# Fitting a nanobody to a ferredoxin oxidoreductase subunit

How does a binder cover a hydrophobic surface while satisfying the polar groups around it? The site considered here, on the delta subunit of a bacterial 2-oxoglutarate ferredoxin oxidoreductase, mixes leucine, valine and methionine with aspartate and lysine. Nonpolar side chains reward close packing, whereas charges are costly to bury without a partner. All structures and binding outcomes below are computed, and none comes from experiment.

Target sequence: MAKVSILEKYCKSCGLCIDVCPKKLLEIGDKSNQKGYFTVICKDQDKCTGCALCGMVCPDVAIEVYK

Starting nanobody (VHH): QVQLVESGGGLVQAGGSLRLSCAASGFTIRNSVAHWYRQAPGKEREWVAAISISGGRTHYADSVKGRFTISRDNAKNTVYLQMNSLKPEDTAVYYCNVIRILDDYSAEDYWGQGTQVTVSA

Structure prediction before any mutation:
């Protein structure tokens, strides 16, 4: 079962990962991290295919994908 | 046949400006996320800027925010980095990275050869 994990302390709300997810599972959440950035969340882990595109494009290395 | 070529680097005095170009051949950048990285002598490569597939989202390292602007022109198959208010600490080889997303949602990761930017005091 695939899983996407957002390392919230590194996320800077850039949204690049949202654009590349083929299942459109990522969105900007409503909670901020200690640096004041609203972090990305996954809406439905059950639909994640583990493609890792979101992790590949994240410049802040804030996303881990497990398959 | 697939190639990314950076250009526009050179020697410039502090406070000056340069515009870097990253031209792709052998593939279209249309379905690609693009990044600029830089590496100064003796230091690890560091991320500088990113632009989304549509060009609607851009993101910058704190050290360059407000001074650098990433852009893309899909018709010219080229990514740009406009660098203003340059500082000696911006001296580095600048690399273009393009992550092309294929129809099967696999990705191809392309890098250019780099272009030298030298900012004198």
């Amino acid at each position: 079962m695939a899983k996407v994990s957002i390392l919230e302390k590194y996320c800077k709300s850039c949204g690049l990962c949202i654009d590349v997810c083929p299942k459109k599972l990522l969105e900007i959440g409503d909670k901020s991290n200690q640096k004041g950035y609203f972090t990305v969340i996954c809406k439905d882990q059950d639909k994640c295919t583990g493609c890792a595109l979101c992790g590949m494009v994240c410049p802040d290395v804030a996303i881990e994908v497990y398959k | 046949q697939v190639q990314l070529v950076e250009s526009g680097g050179g020697l410039v005095q502090a406070g000056g400006s340069l515009r870097l170009s990253c031209a792709a051949s052998g593939f279209t950048i249309r379905n690609s996320v693009a990044h600029w990285y830089r590496q100064a002598p003796g230091k690890e490569r560091e991320w500088v800027a990113a632009i989304s597939i549509s060009g609607g989202r851009t993101h910058y390292a704190d050290s360059v925010k407000g001074r650098f602007t990433i852009s893309r022109d899909n018709a010219k198959n080229t990514v740009y980095l406009q660098m203003n208010s340059l500082k000696p600490e911006d001296t580095a080889v600048y690399y273009c990275n393009v992550i092309r997303i294929l129809d099967d949602y696999s990705a191809e990761d392309y890098w250019g050869q780099g272009t030298q930017v030298t900012v004198s005091a």

Numbering is sequential along each chain, without an antibody numbering scheme. Residues belong to the binder unless marked as the target's.

In the starting model, V33 of CDR1 rests on target V57, while H35 hydrogen-bonds to that residue's backbone and joins framework W47 against target P59. In CDR2, R57 forms a salt bridge with target D19 and H59 hydrogen-bonds to target D60. Framework D62 pairs with target K12. In CDR3, I99, I101, Y105 and A107 cover target V20, P22, L53, M56 and V57.

Each candidate is built from, and compared with, the reference: the best design so far.

## The helical surface and its edges

Candidate 1. Do H35V, S52N and R57T compromise recognition of the target?

Result: Yes, predicted recognition is severely compromised, and the starting design remains the reference. The candidate cannot be placed reliably, so its contacts are unknown. Valine cannot reproduce the hydrogen bond from H35 to target V57, nor threonine the salt bridge from R57 to target D19. These losses may outweigh any effect at position 52, where serine only grazes target L16 and D19.

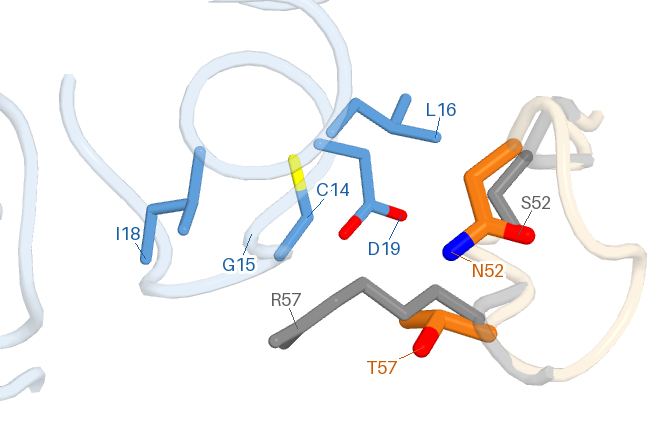
R57T and S52N are overlaid on the reference pose near target G15, L16 and D19, with old side chains gray, new ones orange and target residues blue. These views use one predicted model apiece and draw its polar contacts as dashes; only those that persist from model to model count as bonds in the text.

Candidate 2. Is binding preserved, improved, or reduced following N31G, V33I and G56D?

Result: Preserved, by prediction, and the reference is unchanged. The larger I33 keeps the contact with target V57 and also reaches target L16 and V20. Positions 31 and 56 have no persistent contact before or after. The contacts do not explain why the extra packing brings no net gain.

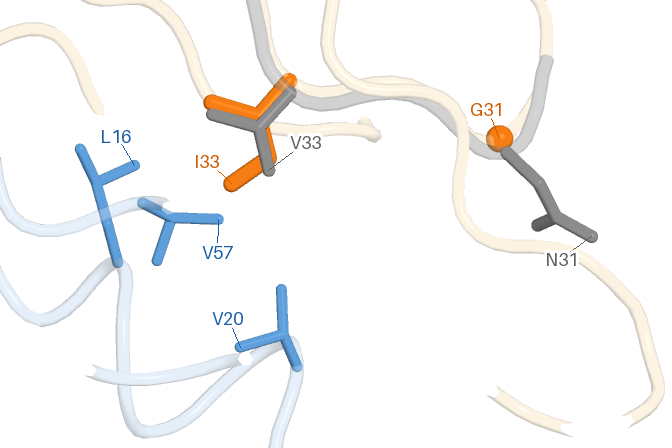
V33I and N31G are shown with target L16, V20 and V57.

Candidate 3. Suppose S52Q, I99L and A107L are present. Does the nanobody become a poorer binder?

Result: Yes, a far poorer one is predicted, and the set is dropped. No dependable binding geometry emerges. In the reference, I99 lies against target M56 and V57, and A107 against target M56. Altered branching and added bulk may spoil that fit, although the longer Q52 could also interfere.

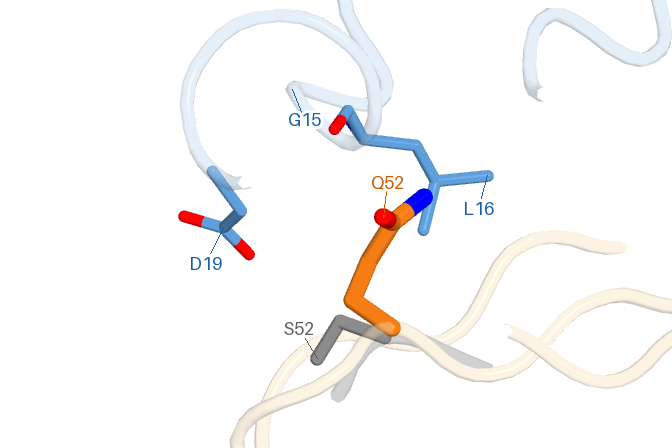
S52Q is superimposed on the reference pose beside target G15, L16 and D19.

Candidate 4. Is binding lost with I53R and R57G?

Result: Yes, predicted binding declines sharply, and neither is kept. Glycine removes the side chain that covers target G15 and pairs with target D19. An arginine at 53, where isoleucine only brushes target V20, apparently cannot compensate, though the pose is too uncertain to show where it goes.

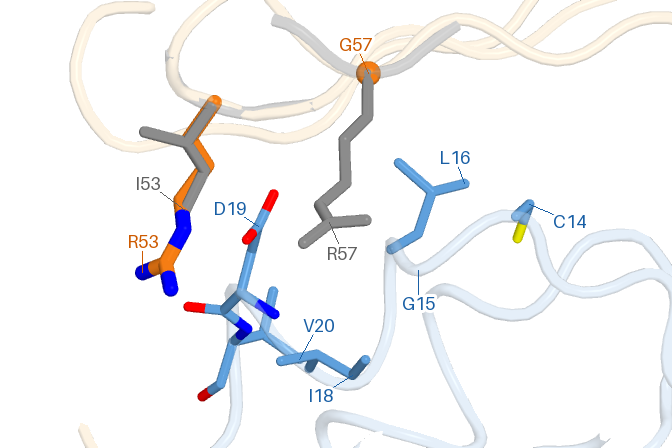
R57G and I53R are laid onto the reference pose near target G15, D19 and V20.

Candidate 5. How does Y105E affect this binder compared with the reference?

Result: It probably outperforms the reference in the prediction, and Y105E is carried forward. Glutamate keeps tyrosine's contact with target P22 and adds a hydrogen bond to target T49. As the only substitution, it earns the credit. A plausible reason is that its methylenes suit the proline while its carboxylate finds a polar partner.

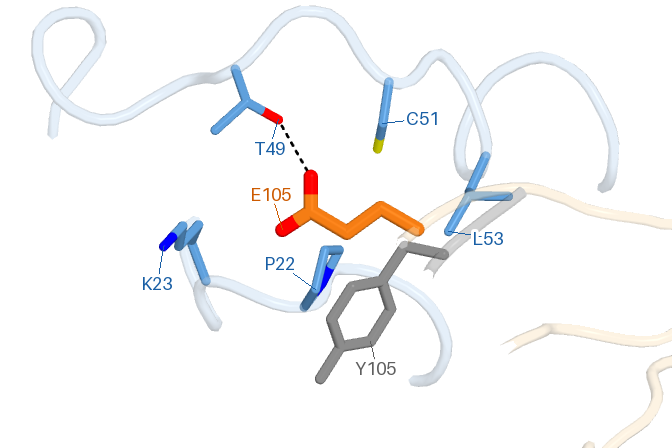
Y105E is shown among target P22, K23, T49, C51 and L53.

Candidate 6. Rate A50V, S52R and I99T together: helps, hurts, or neutral?

Result: Hurts, and greatly, according to the prediction, so the reference stands. The candidate finds no convincing pose. Threonine puts a hydroxyl where I99 meets the nonpolar target M56 and V57. A50 and S52 only skim target L16, but may lack room to grow.

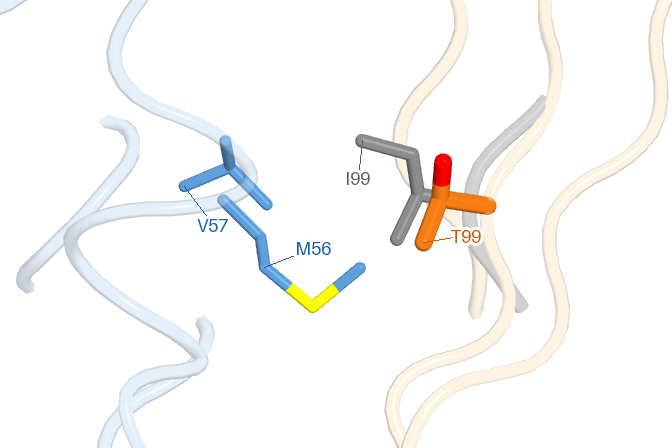
I99T is overlaid on the reference pose against target M56 and V57.

Candidate 7. Do H35L, A50M and R57N compromise recognition of the target?

Result: Yes, computed recognition is much worse, and the set is discarded. Without a trustworthy pose, the reasons are inferred. Leucine cannot hydrogen-bond to target V57, asparagine cannot form a salt bridge with target D19, and methionine may crowd target L16.

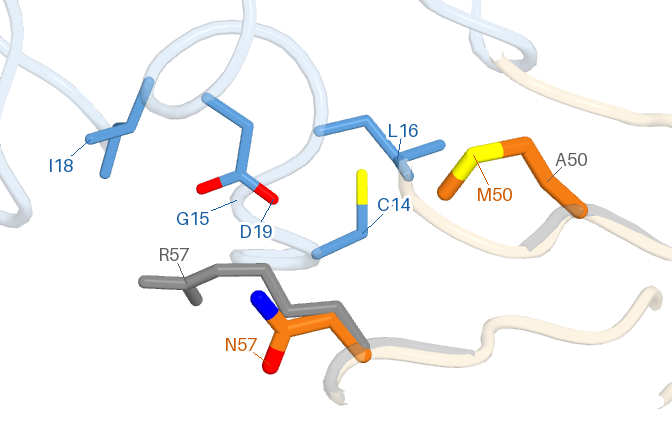
R57N and A50M are placed on the reference pose near target G15, L16 and D19.

Candidate 8. Is binding preserved, improved, or reduced following R57H, E105I and S106R?

Result: Reduced, in the prediction, and none is retained. H57 loses the salt bridge and sits only loosely by target C14, G15 and L16. I105 meets target C51 but gives up target P22 and the hydrogen bond to target T49. R106, like serine, hardly reaches target L53. A new backbone hydrogen bond between I53 and target D19 seems insufficient to repay the losses.

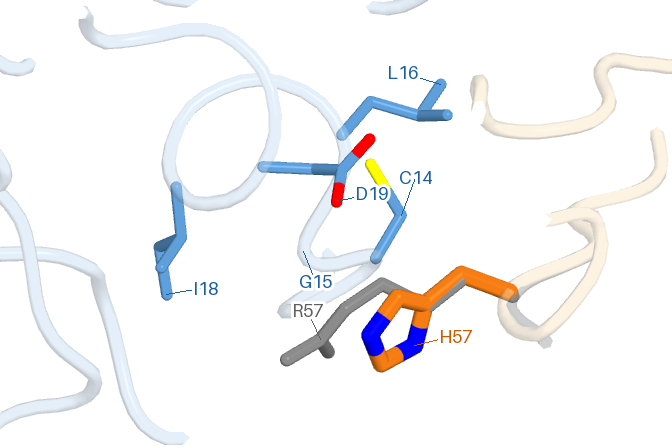
R57H is shown beside target C14, G15, L16 and D19.

## The contacts around target V57 and L16

Candidate 9. Suppose H35F and R57I are present. Does the nanobody become a poorer binder?

Result: No, it is predicted to be a better one, and both substitutions join E105 in the reference. F35 trades histidine's hydrogen bond and its contact with target P59 for packing against target V57. I57 gives up the salt bridge but covers target L16 as well as G15, and H59 now meets target P59. Well-fitted nonpolar contacts can apparently replace these polar ones, though each substitution's share is unknown.

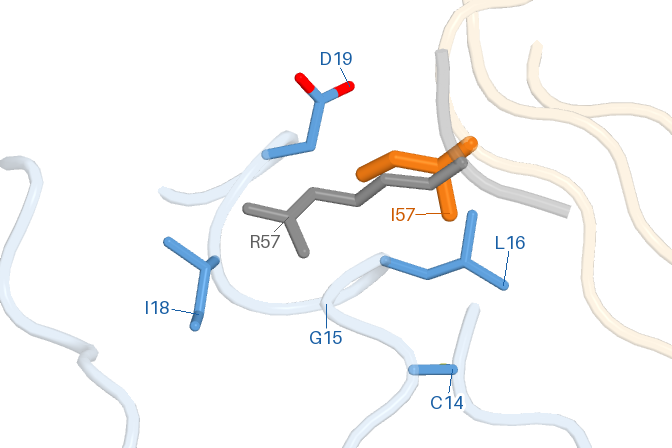
R57I is shown with target G15, L16 and D19.

Candidate 10. Is binding lost with F35G?

Result: Yes, modelled binding declines, so F35 stays. Glycine makes no lasting contact where the ring rests on target V57. This lone substitution shows that the side chain contributes, although added backbone flexibility could also matter.

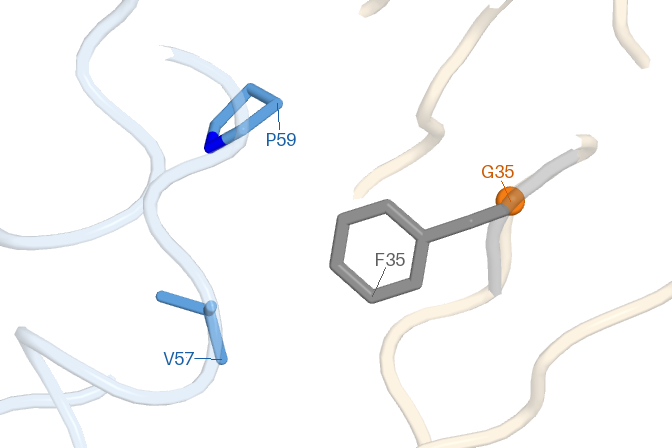
F35G is shown opposite target V57 and P59.

Candidate 11. How does F35A affect this binder compared with the reference?

Result: It is expected to underperform the reference and is not adopted. Alanine also fails to hold the contact with target V57. Since it is less flexible than glycine, missing bulk is the simpler explanation for both results.

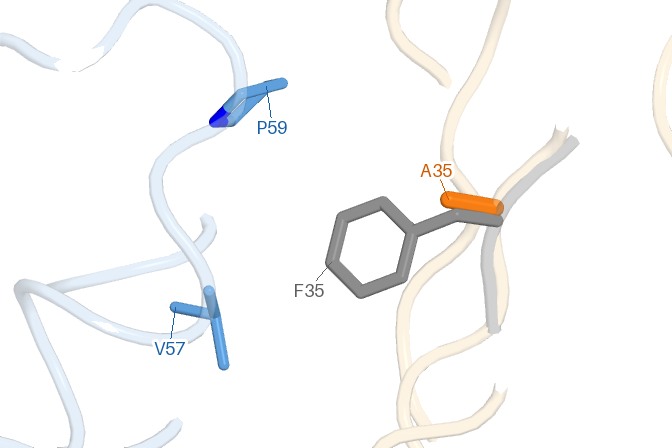
F35A is shown near target V57 and P59.

Candidate 12. Rate F35L: helps, hurts, or neutral?

Result: Hurts predicted binding, and F35 again stays. Leucine is sizeable and hydrophobic, yet only grazes target V57 and P59. The series suggests that this position needs the reach or flat shape of the ring as well as nonpolar character.

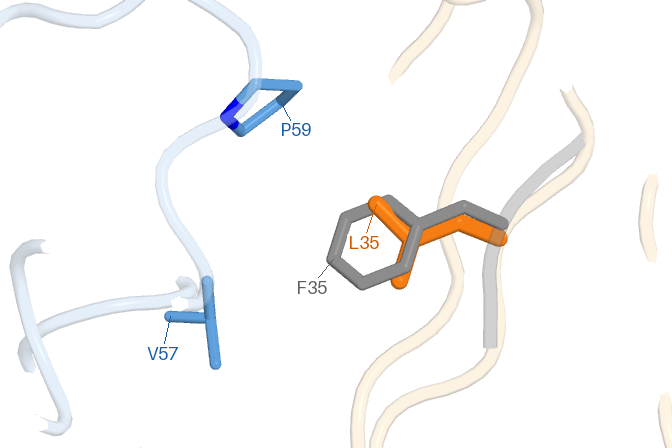
F35L is shown beside target V57 and P59.

Candidate 13. Do F35L, S52Y and S106T compromise recognition of the target?

Result: Yes, predicted recognition suffers badly, and the reference holds. No pose is reliable. F35L is already unfavorable alone, and tyrosine may be too large for serine's space by target L16 and D19. An effect at position 106, marginally in contact with target L53 in the reference, cannot be excluded.

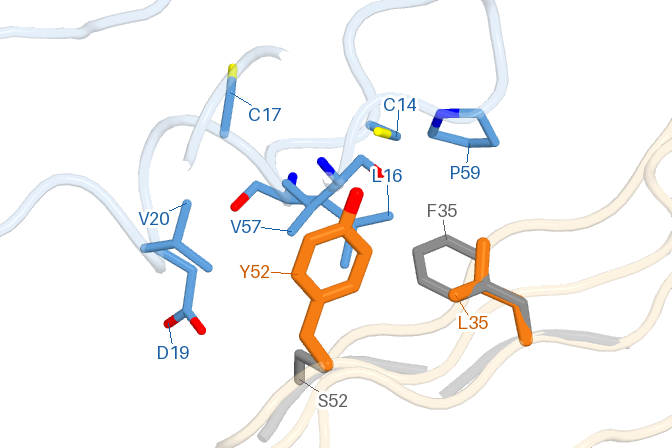
S52Y and F35L are overlaid on the reference pose near target L16, D19, V57 and P59.

## CDR2 beside target D19, and the CDR3 flank

Candidate 14. Is binding preserved, improved, or reduced following I51V, S52G and I53V?

Result: Preserved, as computed, so the reference is unchanged. Position 51 remains in light contact with target L16, as does position 52 with target L16 and D19. V53 settles against target D19 and makes a backbone hydrogen bond to it, but that closer approach yields no clear overall benefit.

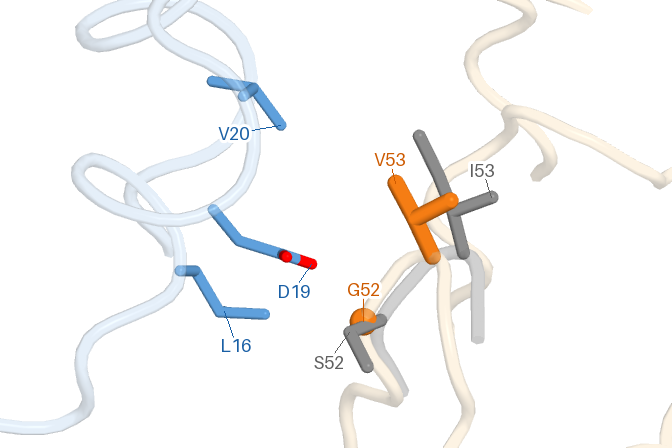
I53V and S52G are shown with target L16, D19 and V20.

Candidate 15. Suppose F35I, I57F and I99Y are present. Does the nanobody become a poorer binder?

Result: Yes, a much poorer one by prediction, and the set is rejected. Its placement is uncertain, but shape is a likely problem. The ring facing target V57 disappears, while bulky rings replace the isoleucines fitted to target G15 and L16 and to target M56 and V57.

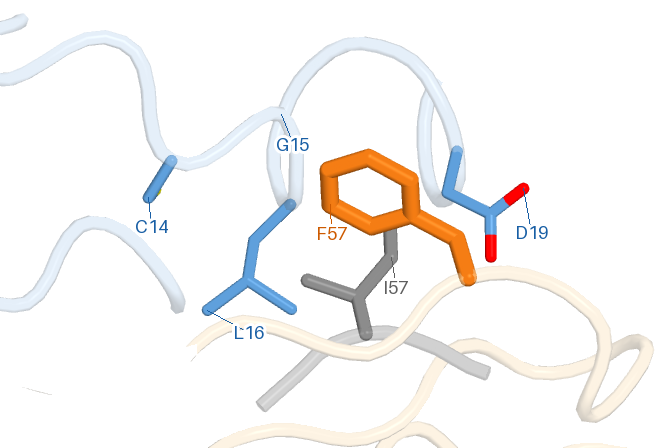
I57F is shown near target C14, G15, L16 and D19.

Candidate 16. Is binding lost with I99V, I101F and E105L?

Result: Yes, predicted binding falls steeply, and none is carried forward. The new contacts cannot be assigned. Valine shortens the side chain covering target M56 and V57, and phenylalanine adds bulk near target L53. Leucine cannot keep the hydrogen bond to target T49 made by E105, which in this reference also rests on target C51. Any of these could contribute.

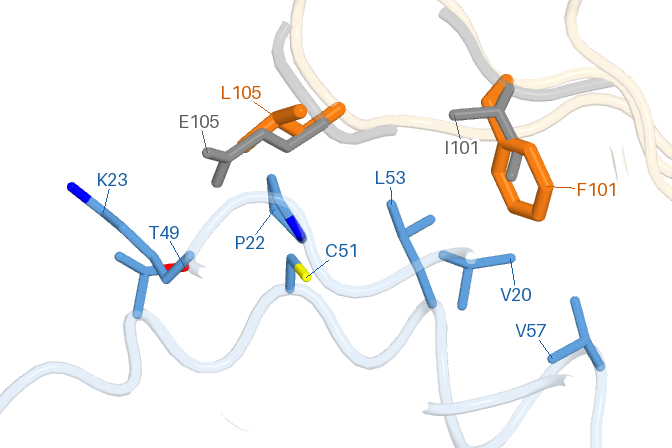
E105L and I101F are shown among target V20, P22, T49, C51 and L53.

Candidate 17. How do S52N, I53P and D109M affect this binder compared with the reference?

Result: The candidate probably outperforms the reference in the prediction, and replaces it with all three substitutions. Where serine only brushes target D19, N52 lies against it and forms a hydrogen bond, a natural role for an amide facing a carboxylate. P53, like isoleucine, scarcely meets target D19 but may stiffen the loop. Position 109 has no stable contact before or after. N52 is the most visible explanation, but it is not isolated, and it does not rescue candidate 1.

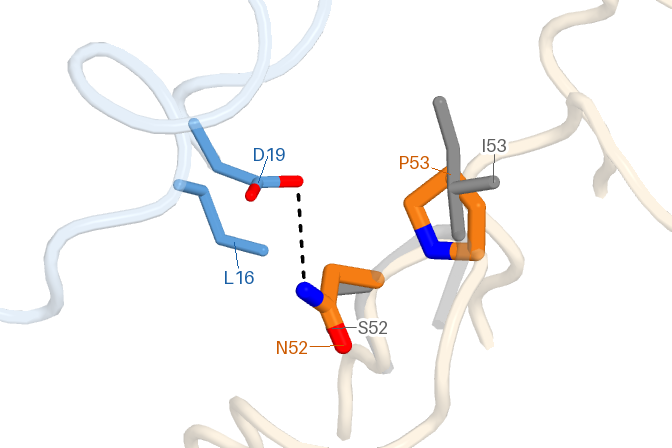
S52N and I53P are shown beside target L16 and D19.

Candidate 18. Rate V33I with N52G: helps, hurts, or neutral?

Result: Hurts, with a large predicted loss, and neither is kept. I33 adds target V20 to its contact with target V57, but G52 loses the hydrogen bond and close packing with target D19. I33 and G52 are each tolerated in earlier combinations, where there is no N52 to lose. Removing the amide is therefore a likely cause, though the two substitutions are not separated here.

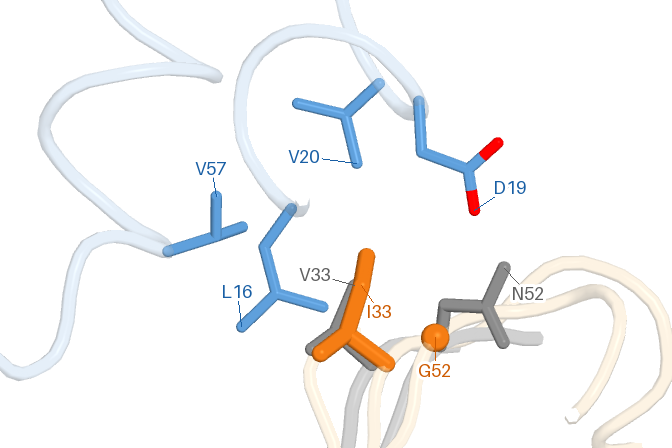
V33I and N52G are shown with target L16, D19, V20 and V57.

## The whole interface

The best design is candidate 17, which carries H35F, S52N, I53P, R57I, Y105E and D109M. It is predicted to bind far better than the starting nanobody, with a confidently modelled interface.

Final sequence: QVQLVESGGGLVQAGGSLRLSCAASGFTIRNSVAFWYRQAPGKEREWVAAINPSGGITHYADSVKGRFTISRDNAKNTVYLQMNSLKPEDTAVYYCNVIRILDDESAEMYWGQGTQVTVSA

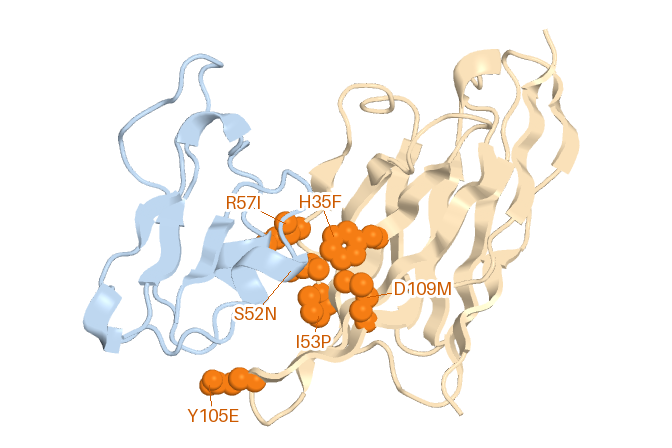
The final complex is shown with the target pale blue, the binder pale orange and the side chains that differ from the start as orange spheres.

The predictions favor a closely fitted nonpolar core. F35 and V33 cover target V57, with phenylalanine preferred to glycine, alanine or leucine at 35. I57 lies across target G15, L16 and D19, and W47 meets target P59. I99 and A107 cover target M56, while I101 reaches target V20 and L53.

Around that core, they favor matched polar groups: an amide at 52 for target D19, and glutamate over tyrosine at 105. E105 touches target P22 in the final model, although its earlier hydrogen bond to target T49 is not seen there. H59 and D62 retain their partners, target D60 and K12, but are never varied.

The predictions argue against shrinking F35. More tentatively, because these substitutions come in groups, they also argue against enlarging A50, placing long or bulky side chains at 52, removing the N52 amide, replacing I99, or putting an aliphatic side chain at 105.